Engineer: The surface this binder covers on polynucleotide kinase/phosphatase is a helix rich in nonpolar side chains, bordered by strands and loops that carry several basic residues. The binder is a helical minibinder of 79 residues.

The target sequence is: MSKILFLDLDGTVRKSKSGATFINDPYDQELIVGVEDAIARYHDYKIIGVTNQGGIIAGYKSLENCFEEQRQTLKLLPQMSLLLFCTDNGNTMFRLSQQGLKMHGMPIMTNRSNHFGNFRKPNPGMIVFGLLYSREKLEEVLMVGDRTEDQQAANNANIPFMWAEEWRNGK

The starting binder is: DKEEVDELEDLFFELFDKIEDKLEELIDESDDEDAQEAYDEFLSVSLGIFFGIRVGGRDLKDRKDELEAFIEHLRKLAQ

Analyst: All the structures and all the shifts in binding here come from computation, with nothing measured. Each mutant is compared with the parent sequence, meaning the best binder up to that point.

Engineer: What happens with Y39S and E41D, in the binder's second helix?

Analyst: The pair is predicted to be damaging and is dropped. Binder Tyr39 hydrogen-bonds to target Arg95 and rests against His104, while binder Glu41 only grazes target Ile108. The mutant cannot be placed reliably. Serine may be too short to replace the ring, but neither substitution is tested alone.

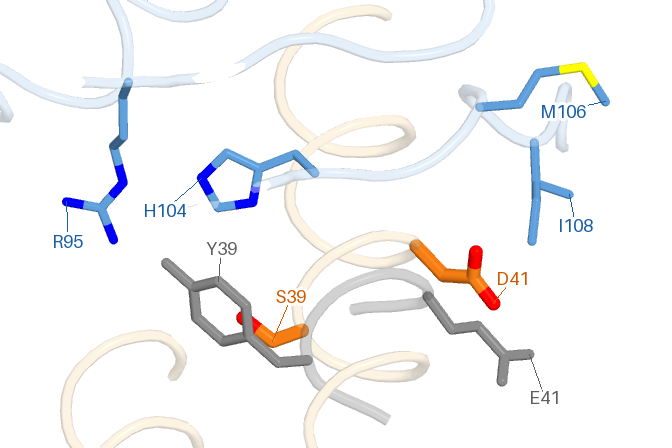
Y39S and E41D, laid onto the parent's pose, with old side chains gray, new ones orange, and target Arg95, His104 and Ile108 blue. Only one of the repeated predictions is pictured each time, with dashes for its possible hydrogen bonds; only those that persist from model to model count as bonds in the text.

Engineer: And L47I, further along that helix?

Analyst: Predicted binding is weaker, so leucine stays. Binder Leu47 nestles among target Phe116, Phe119, Val128, Phe129 and Leu132, whereas the mutant has no dependable binding geometry. Isoleucine is just as nonpolar but branches nearer the backbone, which suggests that shape matters here.

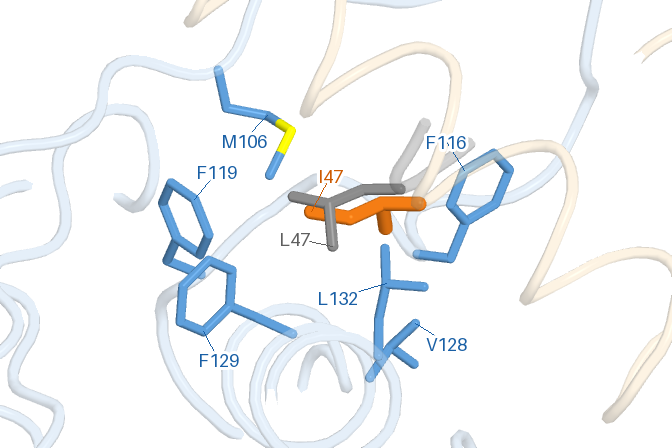
L47I among target Phe116, Phe119, Val128, Phe129 and Leu132.

Engineer: What about F16H in the first helix with F51L in the second?

Analyst: That is a predicted loss, and both phenylalanines remain. Binder Phe16 lies against target Leu132 and Arg135, and binder Phe51 against target Asn114, His115, Phe116 and Val128. The new contacts are uncertain. A more polar ring and a smaller side chain probably cover this surface less well, though either could be responsible.

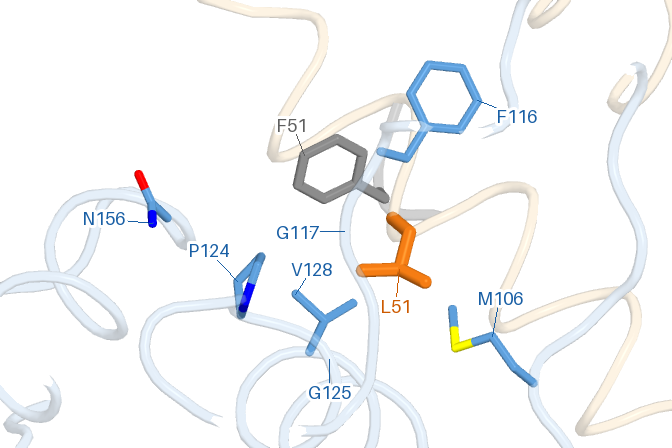
F51L near target Phe116, Pro124 and Val128.

Engineer: How do D40E and V45S fare in the second helix?

Analyst: They are predicted to be tolerated, with no gain to carry forward. Binder Asp40 skims target Met103, His104 and Gly105, and glutamate skims only Gly105. Neither valine nor serine at binder position 45 keeps a contact, so there seems little to lose.

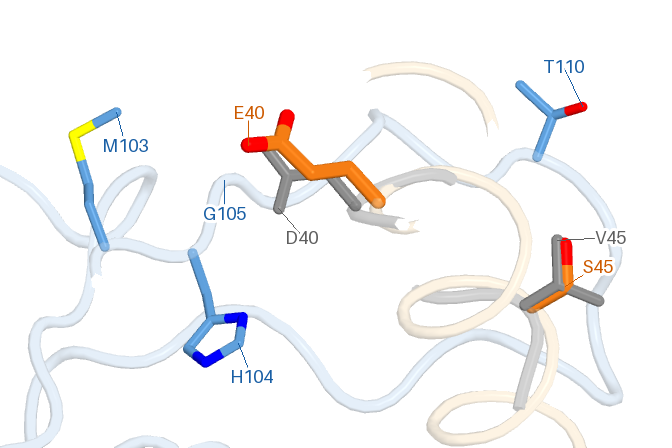
D40E and V45S with target Met103, His104, Gly105 and Thr110.

Engineer: And D10Q, in the first helix?

Analyst: Predicted affinity is essentially unchanged, and the parent sequence stands. Binder Asp10 forms a salt bridge with target Lys137, while glutamine finds no lasting partner. That charge pair may be worth little, as is common where water competes for both charges.

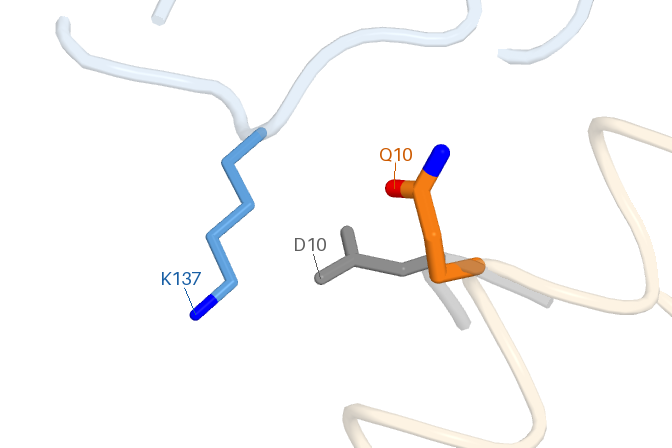
D10Q beside target Lys137.

Engineer: One turn along, what does F13H do?

Analyst: It is about level by the score and is not adopted. Binder Phe13 touches target Leu132 and Arg135, and histidine retains only Leu132. A large nonpolar ring appears dispensable here.

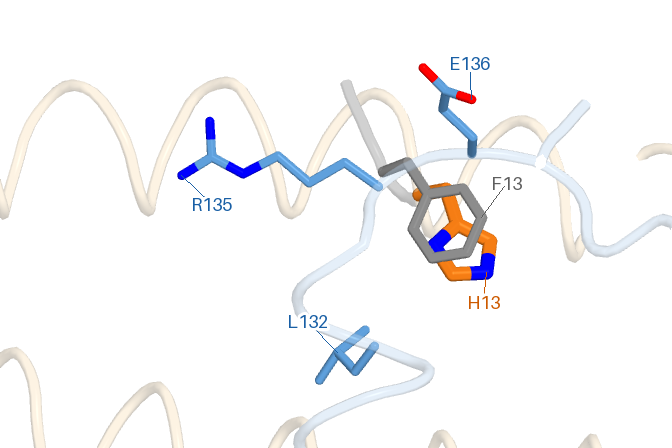
F13H with target Leu132, Arg135 and Glu136.

Engineer: What about F50R, in the second helix?

Analyst: Predicted affinity decreases sharply, so phenylalanine is kept. Binder Phe50 covers Val128, Leu131 and Leu132 on the target helix. No trustworthy arrangement emerges for the mutant, but the likely cost is bringing a charge onto a greasy patch.

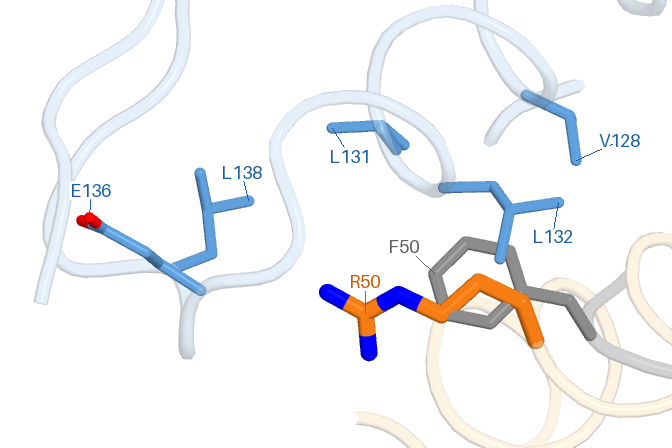
F50R near target Val128, Leu131 and Leu132.

Engineer: And R54Y in the second helix, with E66N in the third?

Analyst: This mutant is inferior by the score and is set aside. Binder Arg54 only brushes target Leu138, as binder Glu66 does target Asn114. The mutant's placement is uncertain, and such faint contacts do not explain the loss.

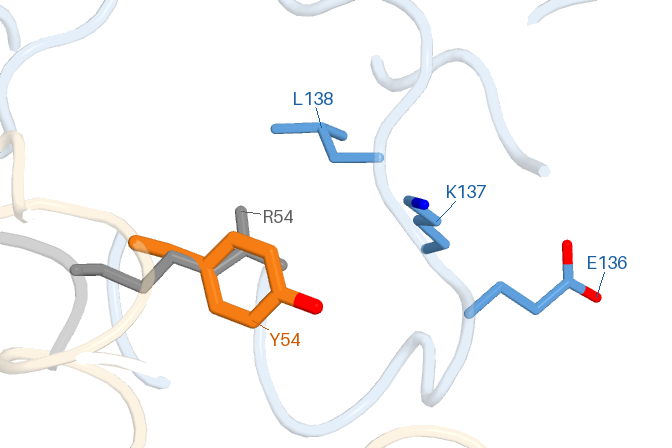
R54Y with target Glu136, Lys137 and Leu138.

Engineer: What do L47K and F50K do together?

Analyst: They bring a large predicted loss, leaving the parent sequence as it is. Binder Leu47 and Phe50 share the nonpolar surface around target Val128 and Leu132. The lysines yield no reliable complex, presumably because burying their charges is costly. That agrees with F50R, although it does not isolate L47K.

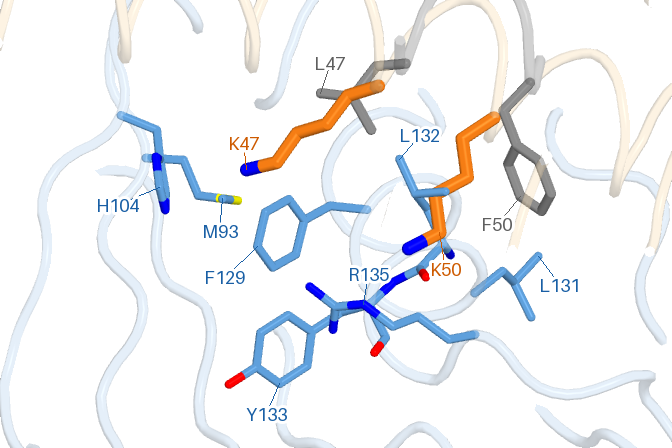
L47K and F50K, laid onto the parent's pose, with target Phe129, Leu131, Leu132 and Tyr133.

Engineer: How about F13L and E20D, both in the first helix?

Analyst: Predicted affinity increases, and this becomes the parent sequence. Binder Glu20 forms salt bridges with target Arg95 and Arg135. The shorter aspartate keeps the Arg135 bridge, and both leans on and hydrogen-bonds to target Tyr133. Binder Leu13 meets the target more lightly than phenylalanine does.

Elsewhere, binder Asp21 and Asp28 gain salt bridges to target Arg135 and Lys102 respectively, and binder Glu24 gains a hydrogen bond to target Tyr133, while binder Phe50 loses target Val128. The first helix may be settling better along the basic border, but neither substitution can take sole credit.

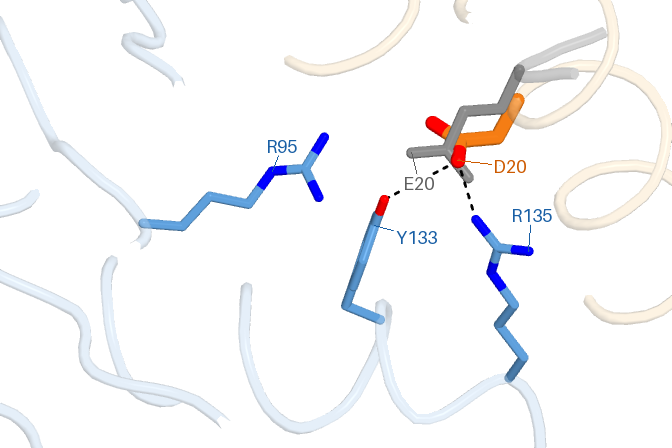
E20D with target Arg95, Tyr133 and Arg135.

Engineer: On that parent, what comes of L47I with G48M?

Analyst: The combination is predicted to be damaging and is not kept. Binder Ile47 holds target Phe119 and Val128 but gives up leucine's contacts with Phe116, Phe129 and Leu132. Binder Met48 presses on target Phe116, which glycine hardly reaches. Binder Asp20 gains contact with target Arg135 but loses its hydrogen bond to Tyr133, and binder Phe51 loses target His115. Given L47I's earlier result alone, isoleucine is a plausible cause.

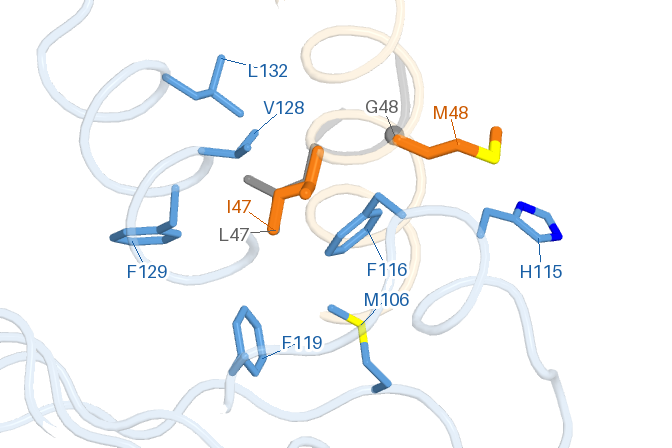
L47I and G48M among target Phe116, Phe119, Val128, Phe129 and Leu132.

Engineer: And D28Y in the first helix, with G48K?

Analyst: Predicted binding is weaker, and the parent sequence stays. Tyrosine forfeits binder Asp28's salt bridge to target Lys102 without replacing it, while binder Lys48 reaches target Met109. Among other shifts, the binder loses hydrogen bonds to target Lys137 and Tyr133 and gains one to Asn158. The missing bridge, added bulk at position 48, or both could be to blame.

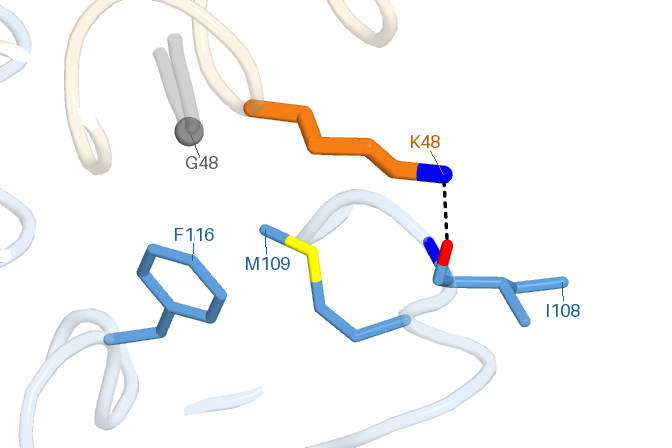
G48K near target Ile108, Met109 and Phe116.

Engineer: What about L13I, with Q36I in the second helix?

Analyst: Predicted affinity decreases, so neither is retained. Binder Ile13 sits more firmly against target Arg135 than leucine does, and binder Ile36 loses glutamine's faint contact with target Met103. These small differences leave the result unexplained.

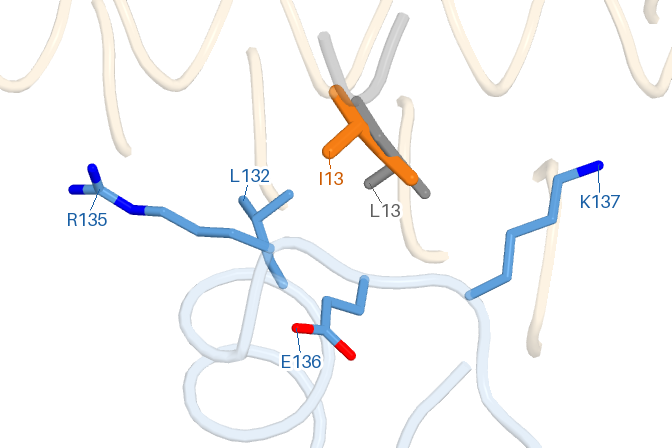
L13I with target Leu132, Arg135, Glu136 and Lys137.

Engineer: How do D21N in the first helix and S44E in the second fare?

Analyst: They give a predicted gain, and both enter the parent sequence. Binder Ser44 touches target Pro107, whereas glutamate lies along Met106 and Met109 in that loop. Binder Asn21 gives up aspartate's salt bridge to target Arg135, but binder Leu13 and Phe16 close against that arginine. Binder Asp40 also gains target His104, while binder Asp20 loses its hydrogen bond to target Tyr133. Glutamate's longer reach may help, though its share cannot be separated from that of D21N.

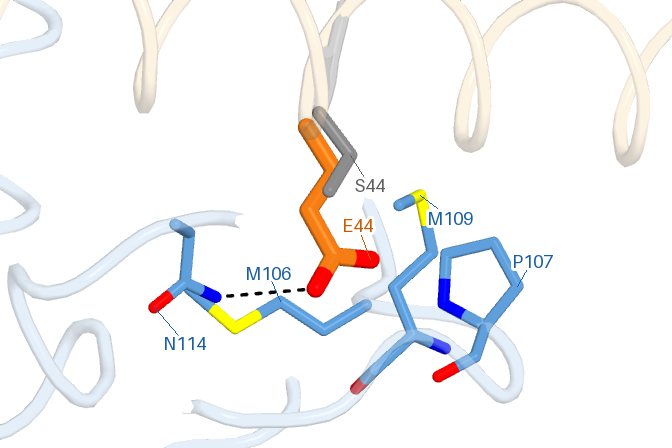
S44E beside target Met106, Pro107 and Met109.

Engineer: And I27V, in the first helix?

Analyst: It is predicted to be advantageous and is carried forward. Neither isoleucine nor valine makes a persistent target contact here. Binder Tyr39 nevertheless regains the hydrogen bond to target Arg95 seen in the starting design, and binder Glu41 settles against target Ile108. The effect is presumably indirect, perhaps through how the binder's helices fit together.

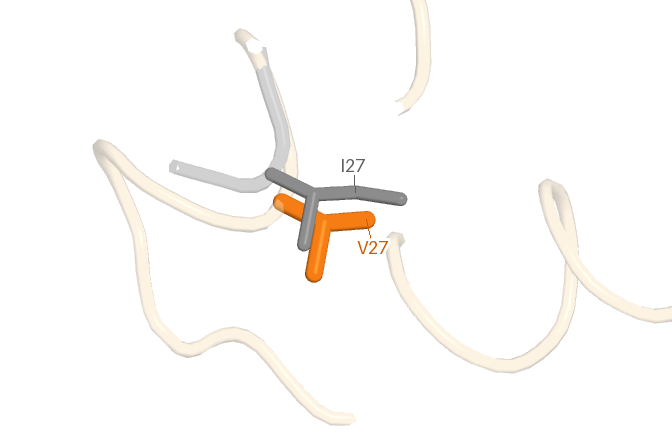
I27V, with no target residue close enough to be drawn.

Engineer: What does Y39W do?

Analyst: Tryptophan is predicted to be tolerated but no better, so tyrosine stays. Binder Trp39 keeps the contact with target His104, loses the hydrogen bond to Arg95 and adds contact with Lys102. The broader ring may compensate for the lost bond, which the earlier serine is unlikely to do.

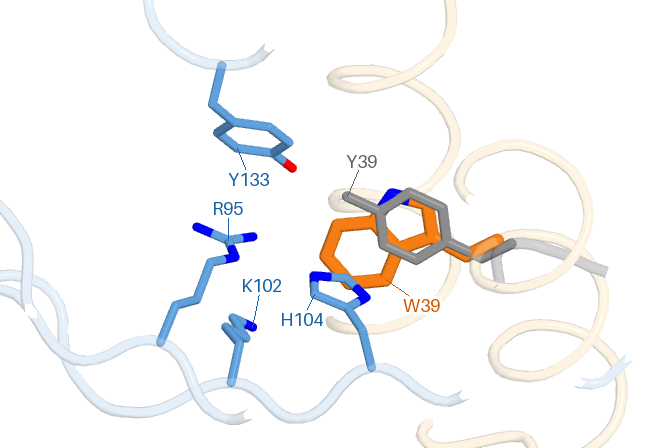
Y39W with target Arg95, Lys102, His104 and Tyr133.

Engineer: Which design is best overall?

Analyst: The one carrying F13L, E20D, D21N, I27V and S44E. Its predicted binding is far stronger than the starting binder's, and its interface is modelled with confidence.

Its sequence is: DKEEVDELEDLFLELFDKIDNKLEELVDESDDEDAQEAYDEFLEVSLGIFFGIRVGGRDLKDRKDELEAFIEHLRKLAQ

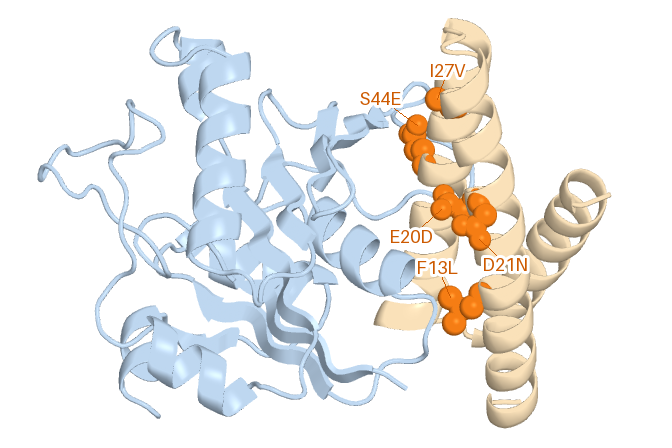
The whole final complex, with the target pale blue, the binder pale orange and the side chains that differ from the start as orange spheres.

Engineer: So what does this target want from a binder?

Analyst: The predictions favor a nonpolar center, with binder Leu47 and Phe50 covering the target helix around Val128, Leu131 and Leu132. Binder Phe16 and Phe51 flank it, though they are tested only as a pair. Binder position 39 suits an aromatic ring, either tyrosine or tryptophan, against target His104.

Around that center, the favored design sets acids against the target's bases: binder Asp17 and Asp20 at Arg135, Glu24 at Arg95, and Asp28 at Lys102. Not every salt bridge seems needed, since binder Asp10 can be replaced without predicted cost. The predicted gains come from binder Leu13 with Asp20, from Asn21 with Glu44, which reaches the target's methionine-bearing loop, and from Val27 away from the interface.

Above all, the predictions argue against positive charge in the nonpolar center. They also disfavor isoleucine at binder position 47 and, less certainly, a small residue at 39 or a long one in place of Gly48.